Client: My target is a DUF2288 domain-containing protein: MSSPQSPEEIKAKLNLETSRIHWHELQTYYARGQVVRVAPELDLLNVAAQLAADNKAQFEHWMSGGQVGEVAPDLARAWYDRNAELWAVVIAPWVLVQDRSGERLH

My starting design is a 79-residue minibinder: EEVPLRALLLFMLRILPMYRSGESPFVIDPKNEEEYLERFRKYSKKTLKEQFGYSEEEAEEVYEYMVEEAKEFIKKLLQ

A model of the two together, with the target as the first chain:
């Protein structure tokens, strides 16, 4: 039987499952409303871990601040036009994605 | 009854864009709020069945709890 997992333990497991993926590969998930946008200033693995840990208060905070939410149509179109490469983590049924601009060049 | 965060996101991801665009998801007239939520009811139940594996009956019950939890979330955003 599974034990309760702390967010830190969940994050460690998720680090092995984080991948880079191109936006065109996510279109079915996006059409179904399964893609969650994570702002570049947040730690993607931490956000995924808090979702897996059912941390509603933390998500209330992030979502009210606009740091976590949907992929707006204008953004989805921009990502589609350039086939953006995103960091992605799955917490079923959700695919959390983060634009890798936060890692990139100056 | 408690709604898992994973299910609650279905509702929240649809409401927050309205809040951020300057459109009010908070209807001044309660009749208009109910009409808006009824449209979401159909889409949400379909998603709950297809993506979360709920039966029709389960999807209806879960949707009702999601609505109540989402209303409380919206109230906190207004504070």

How does it sit?

Consultant: All structures and outcomes here are computed from modelled interfaces, not measured. The binder's first helix lays Leu5, Arg6, Leu9 and Leu13 across a largely hydrophobic patch formed by the target's Leu51, Phe59, Met63 and Trp94. Alongside, the binder's Glu2 and Glu69 form salt bridges with target Lys56, and its Lys76 with target Glu60. Each trial is compared with the parent, the best design so far.

Client: Take Pro4Asn/Arg6Phe/Leu9Lys/Arg20Glu. Pro4 grazes target Asp54 and Lys56, Leu9 sits in the patch, and Arg6 and Arg20 hydrogen-bond to the target's backbone. Does this compromise recognition?

Consultant: Yes, predicted recognition is severely compromised, and no reliable pose emerges. Burying lysine's charge among hydrophobic side chains is a plausible cause, though the mutations cannot be judged separately.

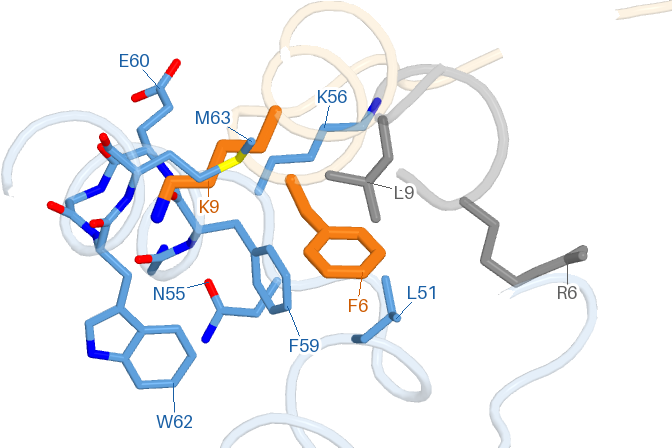
Arg6Phe and Leu9Lys laid onto the parent's pose near target Leu51, Phe59 and Met63, with old side chains gray, new ones orange and target residues blue. Dashes in these pictures mark polar contacts in a single prediction; the text goes by what most predictions agree on, which may be fewer bonds.

Client: In Val3Ala/Leu5Tyr/Arg20Gln, Val3's backbone bonds to target Lys56, Leu5 nestles among Leu51, Asp54, Lys56 and Phe59, and Arg20 bonds to Met63. True or false: this would favor binding.

Consultant: False; it is predicted to disfavor binding strongly. The binder's placement becomes uncertain, perhaps because tyrosine is too bulky for leucine's niche.

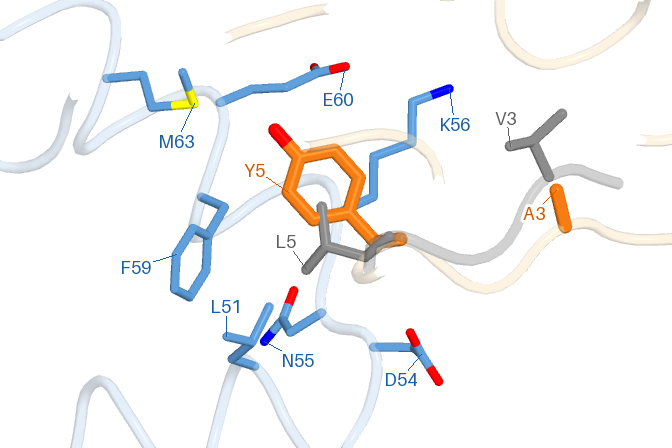
Leu5Tyr and Val3Ala near target Leu51, Asp54, Lys56 and Phe59.

Client: Leu5 and Arg6 both touch target Leu51, Leu13 touches Gly69 and Trp94, and Phe73 touches Glu60. With Leu5Ile/Arg6Ser/Leu13Val/Phe73Leu, does the binder hold on any differently?

Consultant: Yes, it is predicted to lose much of its hold, with no trustworthy pose. Smaller or differently branched side chains may leave gaps against the target.

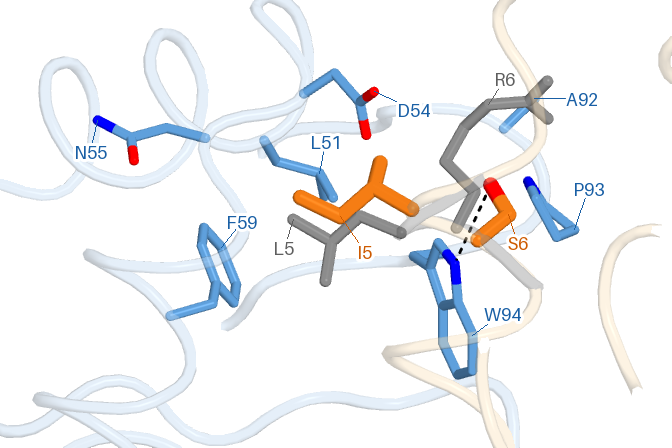
Leu5Ile and Arg6Ser near target Leu51, Ala92 and Trp94.

Client: Arg6 bonds to target Ala92 and Trp94, Gln51 skims Gln34 and Pro93, Glu69 pairs with Lys56, and Phe73 meets Glu60. How does Arg6Glu/Gln51Ala/Glu69Thr/Phe73Gln change affinity?

Consultant: It probably lowers it greatly, and the model settles on no pose. Glutamate cannot donate arginine's hydrogen bond to a backbone carbonyl, and threonine cannot form the salt bridge; either could contribute.

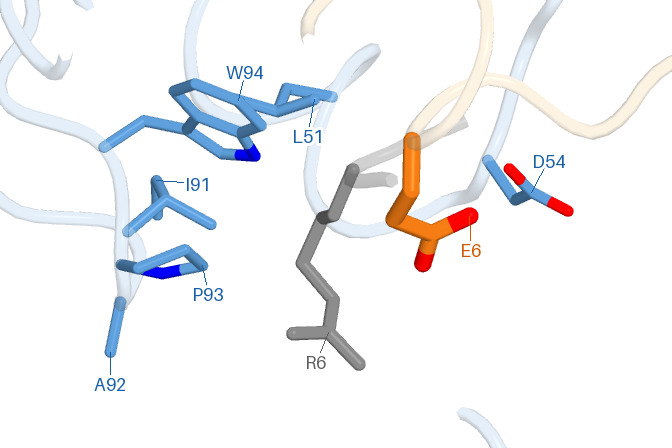
Arg6Glu near target Ile91, Ala92 and Trp94.

Client: Leu9 and Leu13 share target Trp94, while Gln51 only brushes Gln34 and Pro93. Predict which way Leu9Phe/Leu13Met/Gln51Glu shifts affinity.

Consultant: Downward; predicted affinity drops steeply, leaving no dependable pose. The helix face stays hydrophobic, so shape may matter too: a rigid ring might not fit at position 9.

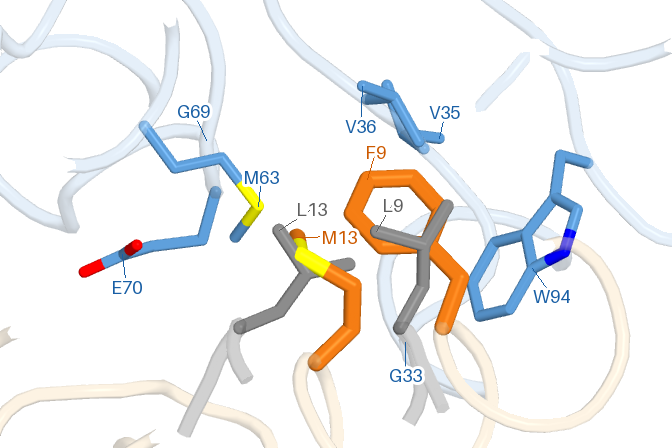
Leu13Met and Leu9Phe near target Val36, Met63 and Trp94.

Client: Leu8 has no steady partner, and Leu9 touches target Leu51, Phe59, Met63 and Trp94. What does Leu8Ile/Leu9Met mean for target engagement?

Consultant: Probably weaker engagement. Ile8 meets target Lys56, and Met9 reaches Val36 but gives up Met63. The binder's Arg20 hydrogen bond and Glu69 salt bridge also disappear, which may outweigh the new packing.

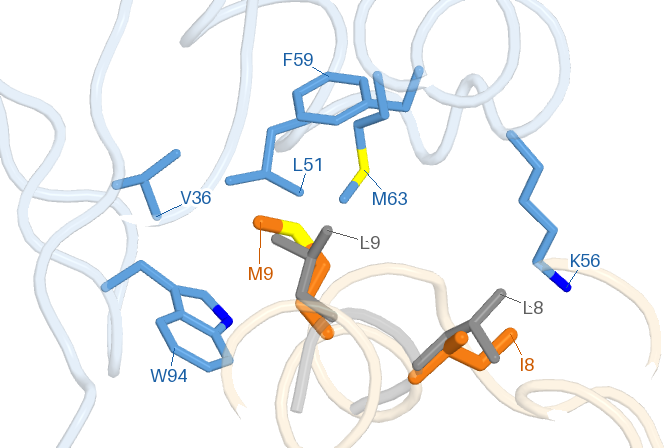
Leu9Met and Leu8Ile near target Val36, Lys56, Phe59 and Trp94.

Client: Glu1 has no regular contact, Pro17 rests on target Glu70, and Gln51 lightly touches Gln34 and Pro93. Does Glu1Ser/Pro17Arg/Gln51Met compromise recognition?

Consultant: No, predicted recognition improves, and this becomes the parent. Arg17 adds a salt bridge with target Glu70, and Met51 settles against Gln34 and Pro93, although the binder's Val3 and Arg20 lose their hydrogen bonds. Charge pairing and fuller packing at the edges could both help.

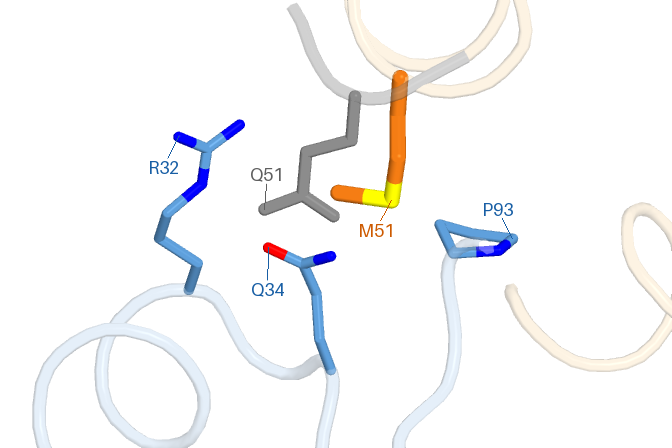
Gln51Met near target Arg32, Gln34 and Pro93.

Client: Leu5 lies against target Leu51 and Phe59, while Arg6 and Leu10 both touch Trp94. True or false: Leu5Phe/Arg6Ala/Leu10Arg would favor binding.

Consultant: False; predicted binding is far poorer, with no credible pose. Crowding at position 5, a gap at 6 and a new charge beside target Trp94 are all possible reasons.

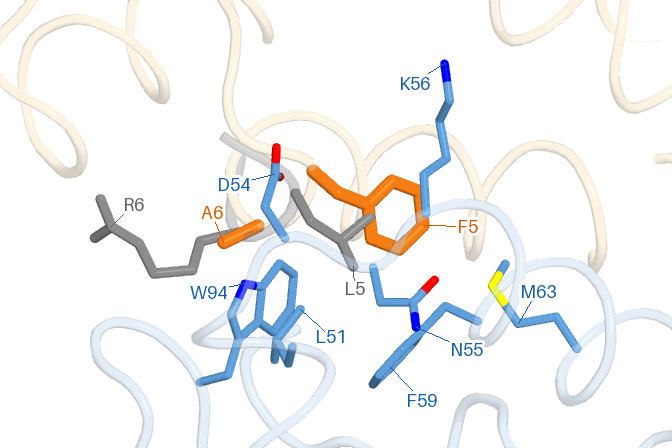
Leu5Phe and Arg6Ala near target Leu51, Phe59 and Trp94.

Client: Leu5 and Arg6 flank target Leu51, and Leu13 now spans Met63, Gly69 and Trp94. Does Leu5Val/Arg6Phe/Leu13Val change the binder's hold?

Consultant: Yes, its modelled hold is much weaker, and its position is unresolved. Valine has less reach than leucine and suits helices less well, while phenylalanine cannot supply arginine's side-chain hydrogen bond.

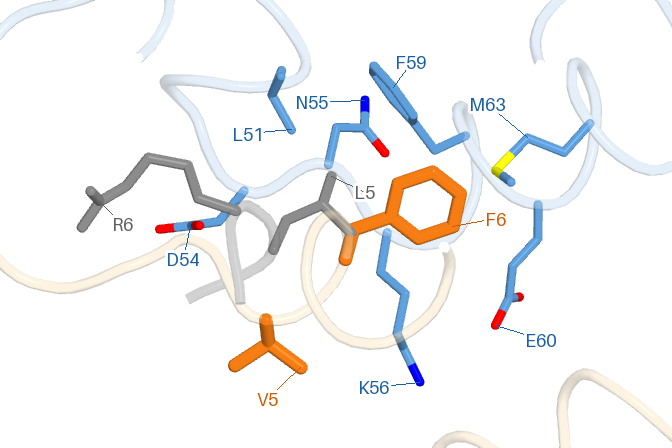
Arg6Phe and Leu5Val laid onto the parent's pose near target Leu51, Asp54 and Phe59.

Client: Ala7 makes no lasting contact, and Lys76 forms a salt bridge with target Glu60. How does Ala7Val/Lys76Leu change affinity?

Consultant: It probably raises it, so both mutations carry forward. Leu76 packs against target Glu60 and Ser64, while Val7 finds no partner. An exposed salt bridge is often worth little, so packing may be a good trade, though Val7 could act through the fold.

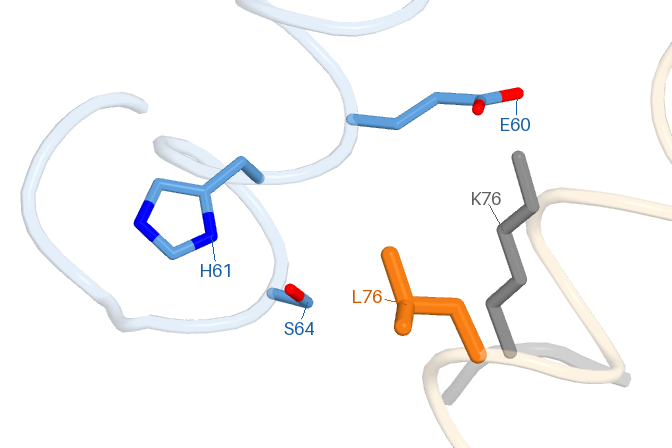
Lys76Leu near target Glu60, His61 and Ser64.

Client: Leu9 occupies the hydrophobic patch, whereas Pro25, Met66 and Glu72 have no steady target contact. Which way does Leu9Met/Pro25Gly/Met66Leu/Glu72Lys shift affinity?

Consultant: Upward; affinity likely rises, making this the parent. Met9 keeps leucine's partners, including target Met63, and Lys72 forms a salt bridge with Glu60, though the binder's Glu69 loses Lys56. Gly25 and Leu66 stay out of contact. The charge reversal may help, but Leu9Met has now appeared in both a gain and a loss, so its own effect is unclear.

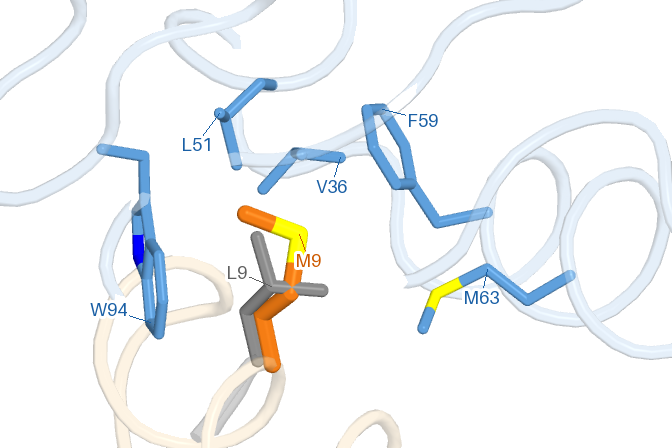
Leu9Met near target Leu51, Phe59, Met63 and Trp94.

Client: Leu5 fills its niche by target Leu51, Leu13 and Leu16 cover Met63, and Glu69 lies near the like-charged Glu60. Predict the consequence of Leu5Val/Leu13Ile/Leu16Thr/Glu69Lys for engagement.

Consultant: Probably much weaker engagement, even though Lys69 pairs with target Glu60. Val5 loses Asn55, and Ile13 and Thr16 leave Met63 for Glu70. The new salt bridge apparently cannot repay the altered packing.

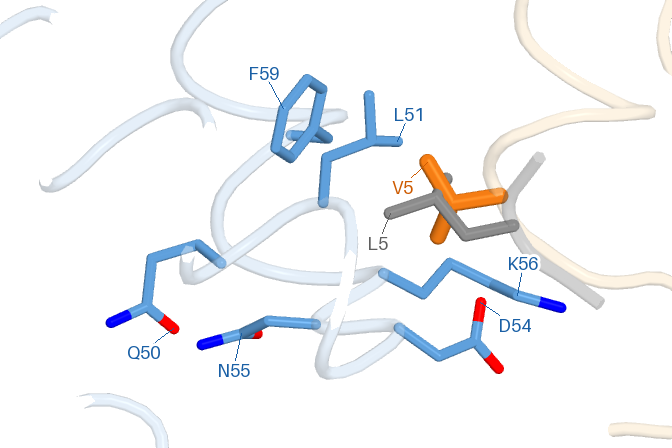
Leu5Val near target Leu51, Asp54, Asn55 and Phe59.

Client: Val3 bonds to target Lys56, Leu5's partners include Leu51 and Phe59, and Leu77 touches Ser64. Does Val3Ile/Leu5Ala/Leu77Tyr compromise recognition?

Consultant: Yes, heavily, according to the prediction. Ile3 and Tyr77 keep the old contacts. Ala5 retains the backbone bond to target Asp54 but no longer reaches Leu51, Asn55 or Phe59, suggesting that position 5 needs its side chain to fill the niche.

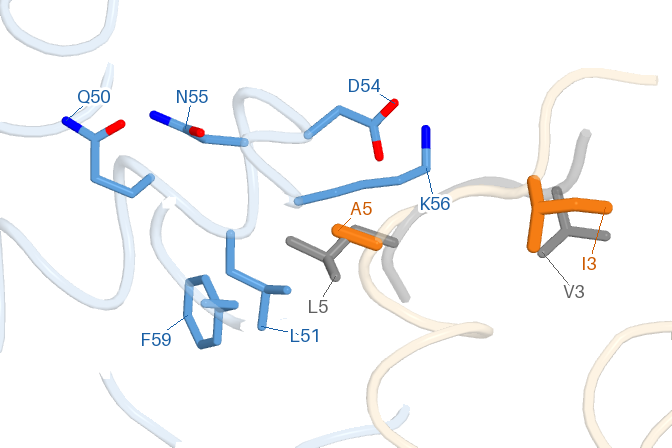
Leu5Ala and Val3Ile near target Leu51, Asp54, Lys56 and Phe59.

Client: Neither Phe26 nor Ser44 steadily touches the target. True or false: Phe26Asp/Ser44Asn would favor binding.

Consultant: False; it is expected to disfavor binding sharply. Neither new residue makes contact, and the binder's Tyr65 loses a hydrogen bond to target Lys56. That hardly explains so large a drop; Phe26 may support the binder's fold.

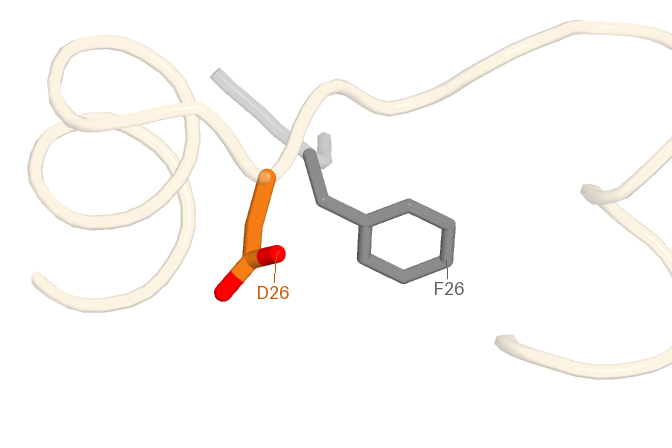
Phe26Asp, with the old binder laid onto the new pose and no target residue close enough to draw.

Client: Phe40, Ser44 and Glu64 also lack stable target contacts. With Phe40Leu/Ser44Asn/Glu64Lys, does the binder hold on any differently?

Consultant: Yes, it is predicted to lose hold. The replacements remain off the interface, while the binder's Glu2 loses its salt bridge with target Lys56. Any effect is presumably indirect. Ser44Asn recurs here, but is never tested alone.

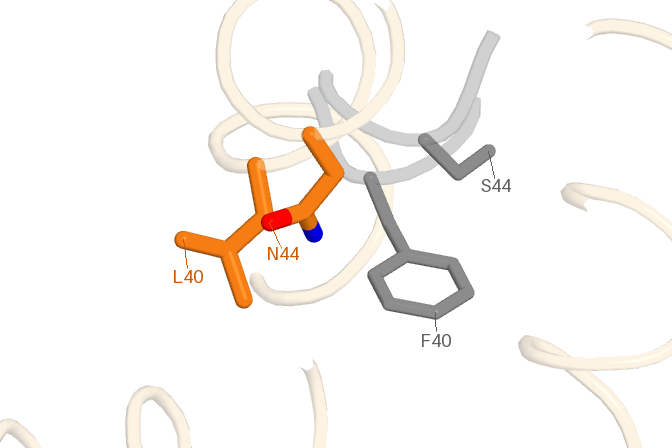
Phe40Leu and Ser44Asn, with no target residue near enough to draw.

Client: Leu8 now leans on target Lys56, and Tyr63 has no consistent partner. How does Leu8Ile/Tyr63Ala change affinity?

Consultant: It probably lowers it a great deal. Ile8 still touches target Lys56 and Ala63 makes no contact, while the binder's Val3 loses its backbone bond. The contacts explain little; removing a large ring or adding a β-branched residue could unsettle the helices.

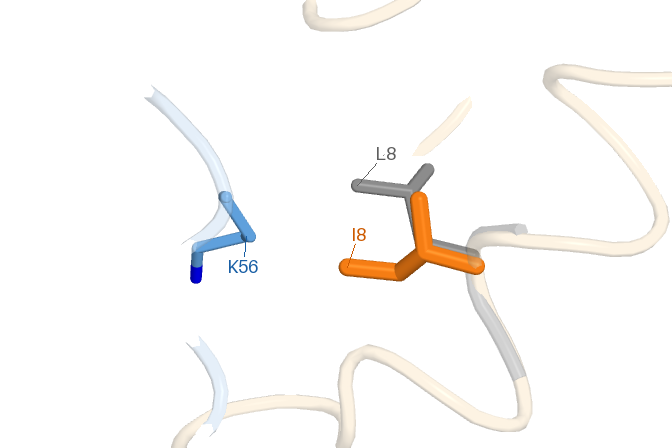
Leu8Ile beside target Lys56.

Client: Leu8 touches target Lys56, and Phe73 lies against Met63 and Ser64. Predict which way Leu8Phe/Phe73Leu shifts affinity.

Consultant: Downward; affinity likely drops a long way. Phe8 stays on target Lys56, but the binder's Glu2 and Tyr65 lose their bonds to it, and Leu73 falls out of contact. Leucine may be too short there, and the new ring may disturb the lysine's partners.

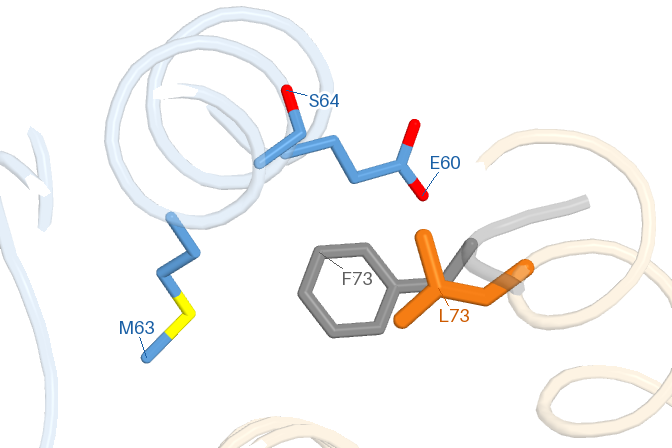
Phe73Leu near target Glu60, Met63 and Ser64.

Client: Which design is best overall?

Consultant: The one combining Glu1Ser/Pro17Arg/Gln51Met, Ala7Val/Lys76Leu and Leu9Met/Pro25Gly/Met66Leu/Glu72Lys. It is predicted to bind far better than the start, with a confidently modelled interface: SEVPLRVLMLFMLRILRMYRSGESGFVIDPKNEEEYLERFRKYSKKTLKEMFGYSEEEAEEVYEYLVEEAKKFIKLLLQ

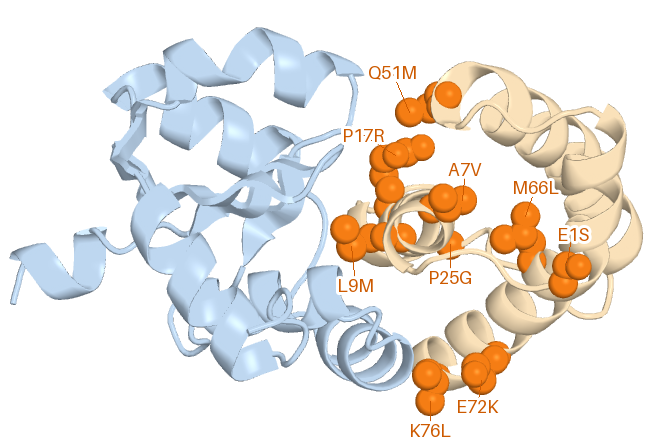
The final complex, with the target pale blue, the binder pale orange and side chains that differ from the start as orange spheres.

Client: So what does this target want from a binder?

Consultant: The predictions favor a hydrophobic helix face over the target's Leu51, Phe59, Met63 and Trp94. On the binder, that means leucine at 5, 10, 13 and 16, and methionine or leucine at 9. They also favor keeping Arg6, whose backbone bonds to target Trp94; every variant replacing it or Leu5 fares far worse, although always with other mutations present.

Around that core, they favor binder Glu2, Val3's backbone and Tyr65 bonding to target Lys56, with Leu8 alongside. The best design also sets Arg17 against target Glu70, Lys72 against Glu60, Phe52 on Pro93, and Phe73 and Leu77 by Ser64.

They argue against putting charges, aromatic rings or shorter, β-branched side chains in place of the central leucines, and against shrinking Phe73. They also counsel keeping the binder's aromatic Phe26, Phe40 and Tyr63, which make no steady target contact but may hold the binding face in shape.